Q: What surface does this minibinder cover on its target, a bacterial metal-sulfur cluster assembly factor?

Target: MPMNEEQIMTALEEVIDPEIGINIVDLGLVYGIEDKGNGNVVVEMTLTIPECPLVDQIVADVKKAAESVEEIEQAEVKLVFEPKWTPALISDDAREQIRARQMSAT

Starting binder: MEELLERFIRFLLERNRESEGSRARGRRYRAEAYNRLEEIRSRLSDDEFREFVRLVMRRVSDRRIREMFDRIAEALLQ

In silico complex, binder last:
Amino acid sequence: MPMNEEQIMTALEEVIDPEIGINIVDLGLVYGIEDKGNGNVVVEMTLTIPECPLVDQIVADVKKAAESVEEIEQAEVKLVFEPKWTPALISDDAREQIRARQMSAT
Amino acid sequence: MEELLERFIRFLLERNRESEGSRARGRRYRAEAYNRLEEIRSRLSDDEFREFVRLVMRRVSDRRIREMFDRIAEALLQ
């Protein structure tokens, strides 16, 4: 039984990809939440690029956000690179925010 | 063409069902669908790919699948 995937996903919306400035859920980086039982979960996620220099920061932020959920004792972050992430996964709202930022940087 | 189409549509139907009720698995499903469609496009001419897209839209009735597919197909047709 999934523990409370939606609460964890909502908490993960607080984690911002530092290169793009959009939360990792709206970017489509979260691929799964695996319930290990006894308050232990694994957050399966990917990166916008495989060799992200800020990976340690993102992983730490994800762990902290997931563990902020009342029922969670410990969260592990599992980085995967299949299926390959694509910008087409970005939500419409996030794409508009990115476009607006880029256009205002004249 | 018909074999590619049947396998792709079967994939869409099965994975959509498996992703129901999970935002995370839904995003994984979209990534899988995009990557498979991109590989299919690489094997077809532009005209053949447009026909493939049209046939998928004609044969898939589920609104969620159609909306997701239309979006990834649009990205690949640009």

A: The binder's helix 2 runs from the target's acidic E5, E6 and E13, across M9, V30 and Y31, to the loop holding P83 and K84. Helix 4 reaches toward the target's D92. All structures and binding effects here are computed, not measured.

Q: The first step is A24S+R25K+Y34R. Binder A24 rests on target M9, V30, Y31 and G32, R25 grazes target Y31, and Y34 covers target T86 and A88. Would binding suffer?

A: Yes, severely, the prediction says. No reliable pose emerges. Polar groups may suit these largely nonpolar contacts poorly, but no single mutation can be blamed.

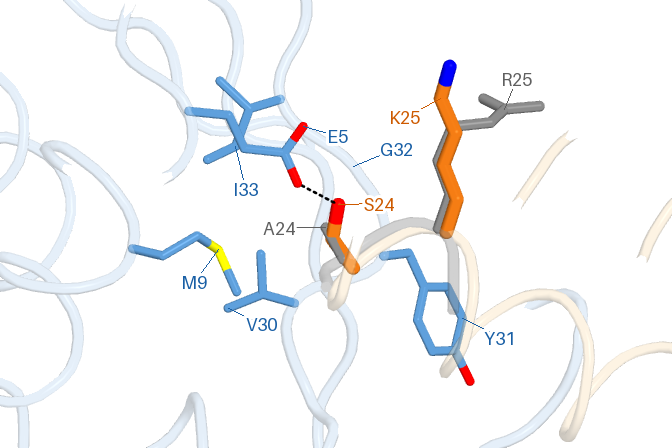
A24S and R25K near target M9, V30 and Y31, with old side chains gray, new ones orange and target residues blue. In every panel, a dashed line is a polar contact in that particular model; only those that persist from model to model count as bonds in the text.

Q: In A24L+E32V+A75S, A24 changes again, E32 touches target P83, and A75 skims target A88. Is this a poorer binder than the parent sequence?

A: Yes, a far poorer one as modelled, without a dependable pose. Leucine might crowd alanine's site, though the other mutations could matter too.

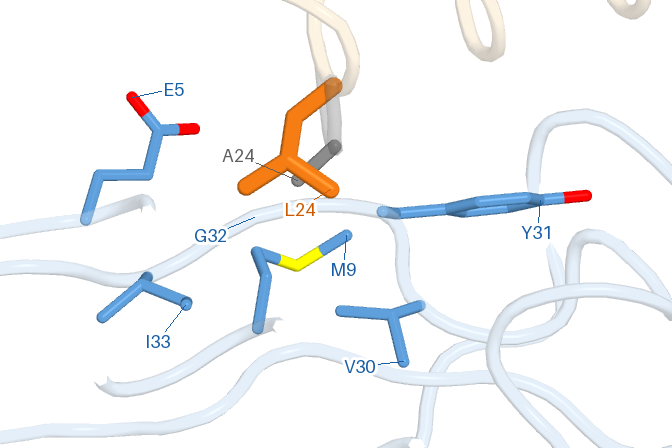
A24L beside target M9, V30 and G32.

Q: A24V+R28Y+A31P also replaces R28, which lies against target Y31 and P83 and pairs with E44, and A31, which meets target Y31, P83 and L89. Which way does affinity move?

A: Predicted affinity falls steeply, and the placement is uncertain. Tyrosine cannot keep the salt bridge, and proline probably disrupts helix 2.

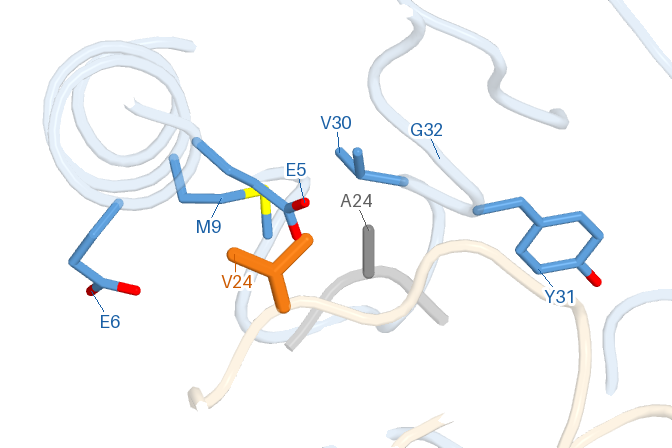
A24V laid onto the parent's pose, near target M9, V30 and Y31.

Q: R71 hydrogen-bonds to the backbone of target I90 and pairs with D92, close to the like-charged R95. How does R71K affect the bound state?

A: It is essentially unaltered in the model. Lysine only brushes target D92, suggesting that arginine's bonds add little overall.

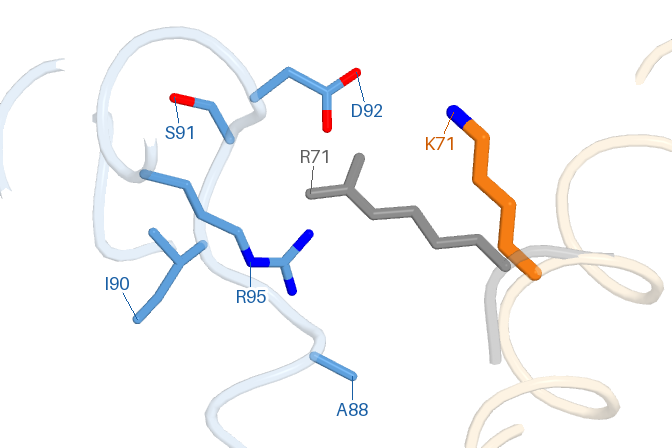
R71K near target I90, D92 and R95.

Q: D70, in helix 4, has no lasting target contact. Would D70G hurt binding?

A: No, it is expected to hold steady. Glycine makes no contact either, though binder R30 now leans on target L89. The parent stays.

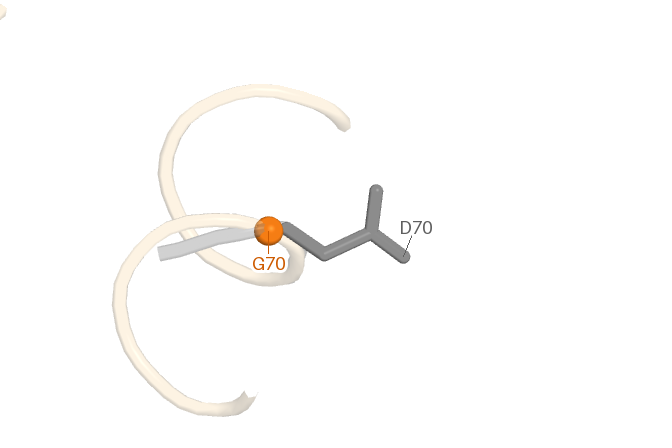
D70G, with no target residue close enough to draw.

Q: A24L+R27T+R71K revisits two sites and replaces R27, which touches target G28 and hydrogen-bonds to the L89 backbone. Is it a poorer binder?

A: Yes, by prediction. L24 extends to target E5 and I33 but leaves Y31, T27 meets target G28 and Y31 without the hydrogen bond, and K71 disengages. Leucine can thus be accommodated, though perhaps by displacing the helix.

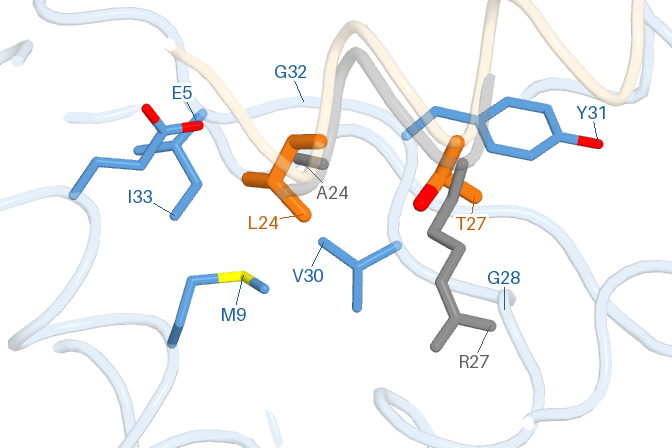
A24L and R27T near target M9, G28, Y31 and I33.

Q: In R23K+R25I+R28P, R23 pairs with target E6 and E13 and lies along M9, R25 skims target Y31, and R28 bridges to target E44. Where does affinity go?

A: Far downward in the calculation, with no trustworthy pose. A helical proline and the lost R28 salt bridge are plausible causes, though neither is isolated.

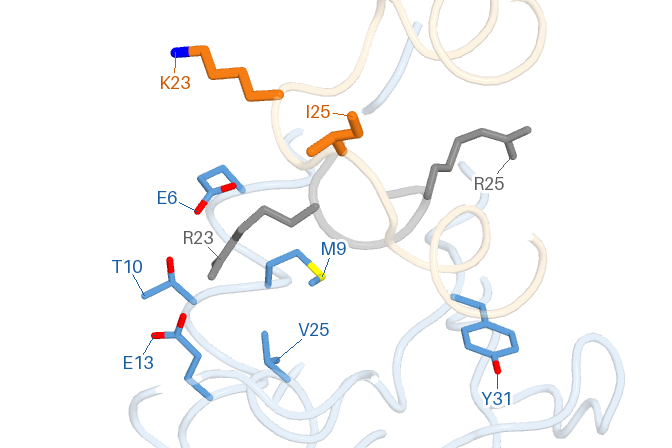
R23K and R25I laid onto the parent's pose, near target E6, E13 and Y31.

Q: E67, in helix 4, has no steady target partner. What does E67R do to the bound state?

A: Its predicted stability is about the same. Arginine finds no partner either, which probably explains why reversing the charge matters little.

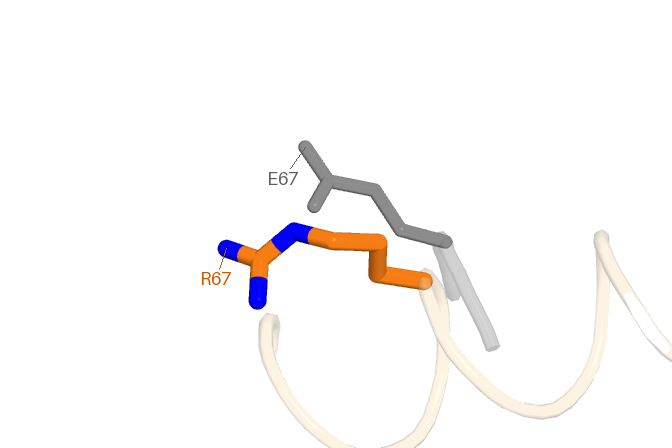
E67R, with no target residue near enough to show.

Q: Take R27N+R30A+R71K. R27 bonds to the backbone of target L89, R30 grazes that residue, and R71 holds target I90 and D92. Would binding suffer?

A: No, it is predicted to improve, and this becomes the parent sequence. N27 stays against target G28 and hydrogen-bonds to the V30 backbone, while A30 still grazes L89. K71 keeps the bond to target I90 but not D92. The backbones of binder R23 and A24 gain hydrogen bonds to target E5. Shorter side chains may let helix 2 seat better, but the credit belongs to the set.

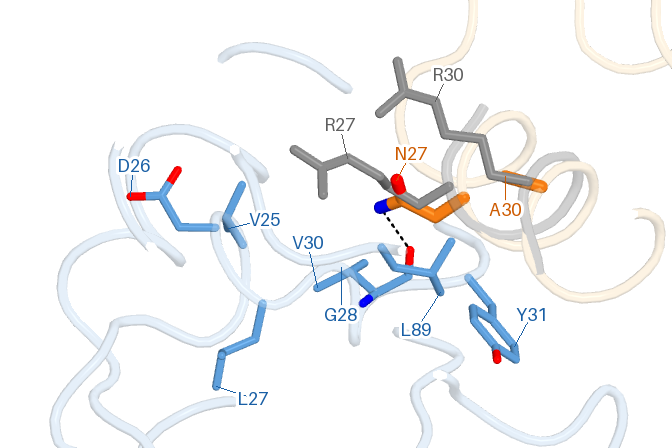
R27N and R30A near target G28, V30 and L89.

Q: N27L+Y34R+E38H replaces that asparagine, the tyrosine over target T86 and A88, and a glutamate just reaching target K84. Is the variant poorer?

A: Yes, its predicted binding is much poorer, with no credible pose. Leucine's side chain cannot hydrogen-bond to target V30. Y34R also appeared in an earlier large loss, though never alone.

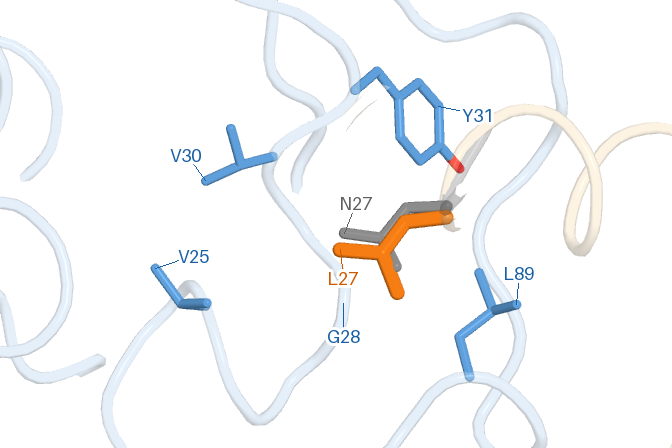
N27L beside target G28, V30 and Y31.

Q: Which way does affinity move with Y34S alone, replacing the ring on target T86 and A88?

A: Upward, as computed, so Y34S is carried forward. Serine touches only target T86. A small polar side chain may fit more comfortably beside this loop threonine.

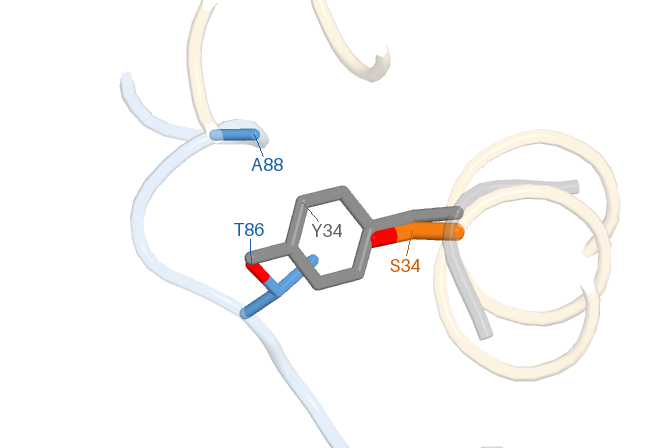
Y34S beside target T86 and A88.

Q: A24 nestles against target V30, Y31 and G32, its backbone bonded to E5. What is the impact of A24G on the bound state?

A: The model has it destabilised. Glycine only skims that patch, although binder R23 regains its salt bridge to target E13. The methyl group probably both fills space and steadies the helix.

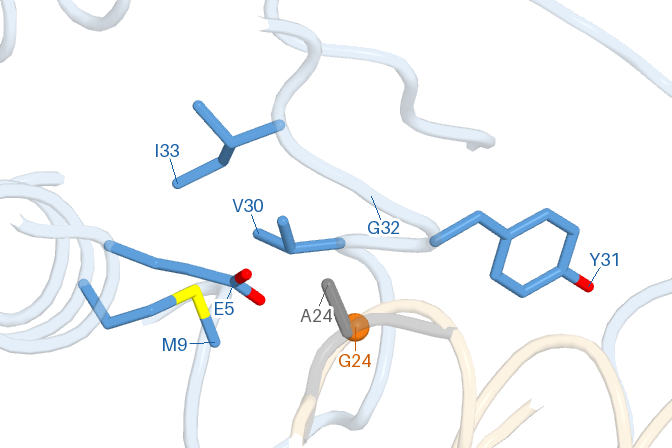
A24G near target E5, V30, Y31 and G32.

Q: A75, in helix 4, hardly reaches target A88. If A75V were made, would binding suffer?

A: No, predicted binding improves, and V75 joins the parent sequence. Valine sits against target P87 and A88, apparently filling a nonpolar gap that alanine leaves open.

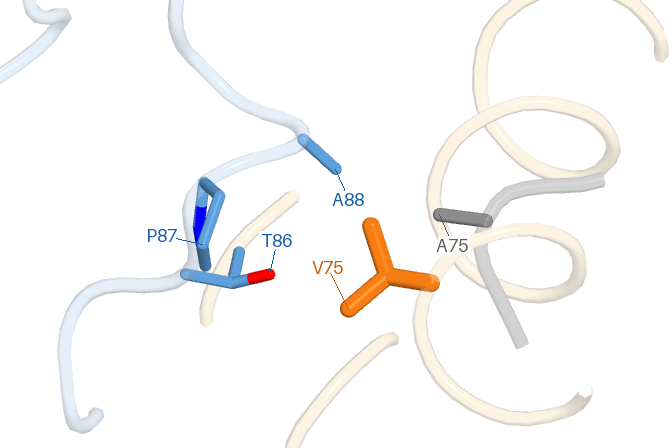
A75V beside target P87 and A88.

Q: S34 touches target T86. Is S34V a poorer binder than the parent?

A: Yes, far poorer in the prediction. Valine still touches target T86, but binder N27 loses target Y31 and binder E38 loses its salt bridge to target K84, while R23 and K71 gain bonds to target E13 and I90. The larger tyrosine was tolerated, so size alone is no explanation. Branching next to the backbone, or the missing hydroxyl, may unsettle helix 2.

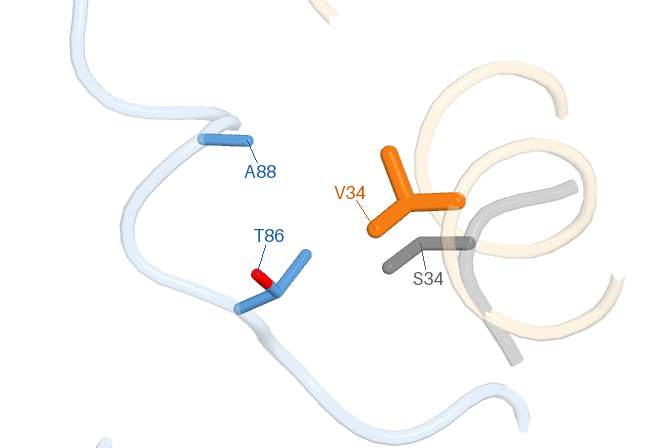
S34V beside target T86 and A88.

Q: The binder's own E6, in helix 1, makes no stable target contact. Where does E6R take affinity?

A: Predicted affinity stays put. Arginine also has no steady contact, so it presumably lies too far from the target's acids to help.

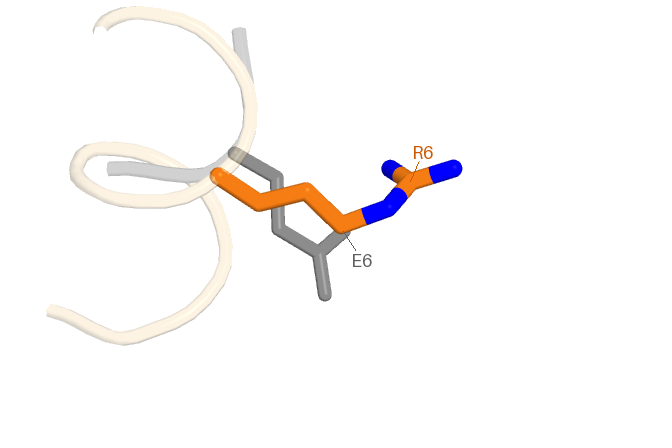
Binder E6R, with no target residue within drawing range.

Q: I72, in helix 4, rests on target A88. How does I72V affect the bound state?

A: It is little changed in the model. Valine scarcely reaches target A88, suggesting this contact is minor. Isoleucine stays.

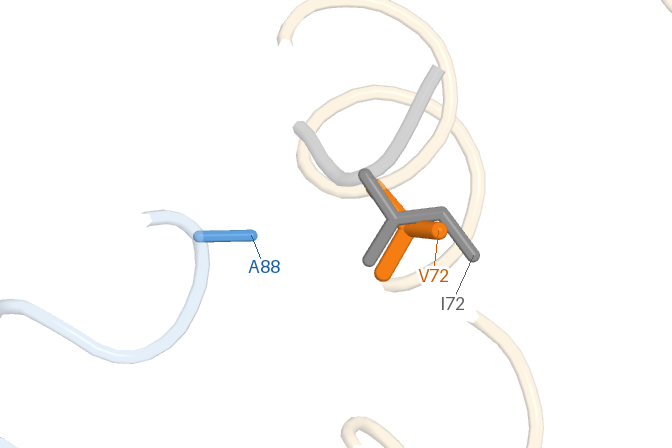
I72V beside target A88.

Q: F8, in helix 1, has no persistent target contact. Would binding suffer with F8Y?

A: No, it should hold steady, by the calculation. Tyrosine also stays off the target, and binder I72 loses its contact with target A88 at no evident cost.

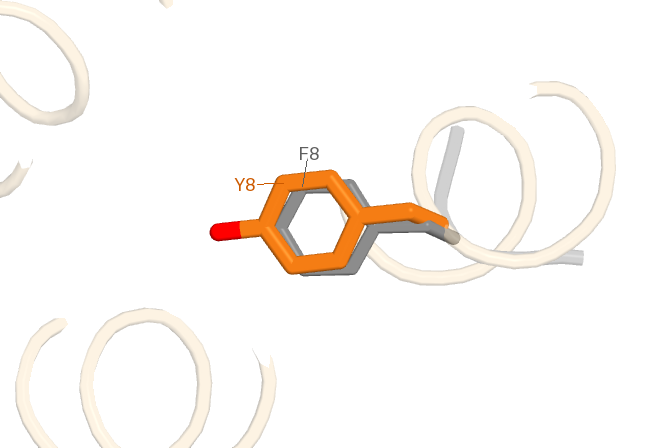
F8Y, with no target residue close enough to appear.

Q: Which design is best overall?

A: The one carrying R27N+R30A+Y34S+R71K+A75V. It is predicted to bind far better than the start, with a confidently modelled interface.

Final binder: MEELLERFIRFLLERNRESEGSRARGNRYAAEASNRLEEIRSRLSDDEFREFVRLVMRRVSDRRIREMFDKIAEVLLQ

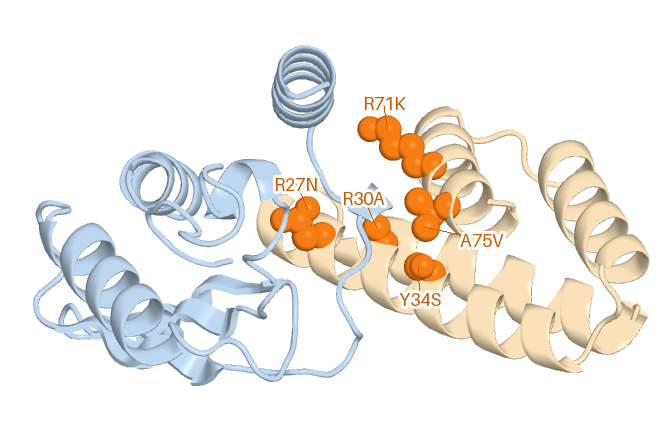
The final complex, with the target pale blue, the binder pale orange and the changed side chains as orange spheres.

Q: What does this target want from a binder?

A: The predictions favor an intact helix 2 with compact side chains where it approaches closely: alanine at 24 against target V30, Y31 and G32, alanine at 31 against target Y31 and P83, and serine at 34 beside target T86. Asparagine at 27, introduced with other mutations, bonds to the target's V30 backbone.

Polar residues line this core, though their individual worth is untested. Binder S22 bonds to target E5 and binder N35 to the target's K84 backbone, while R23, R28 and E38 pair with target E6, E44 and K84, respectively. On helix 4, the predictions favor nonpolar valine at 75 against target P87 and A88, and accept lysine or arginine at 71 near target D92.

They disfavor glycine at 24 and valine at 34. Larger residues at 24, arginine at 34 and prolines in helix 2 also look risky, though they appear only in combinations. The mutations tried away from the interface bring no predicted gain.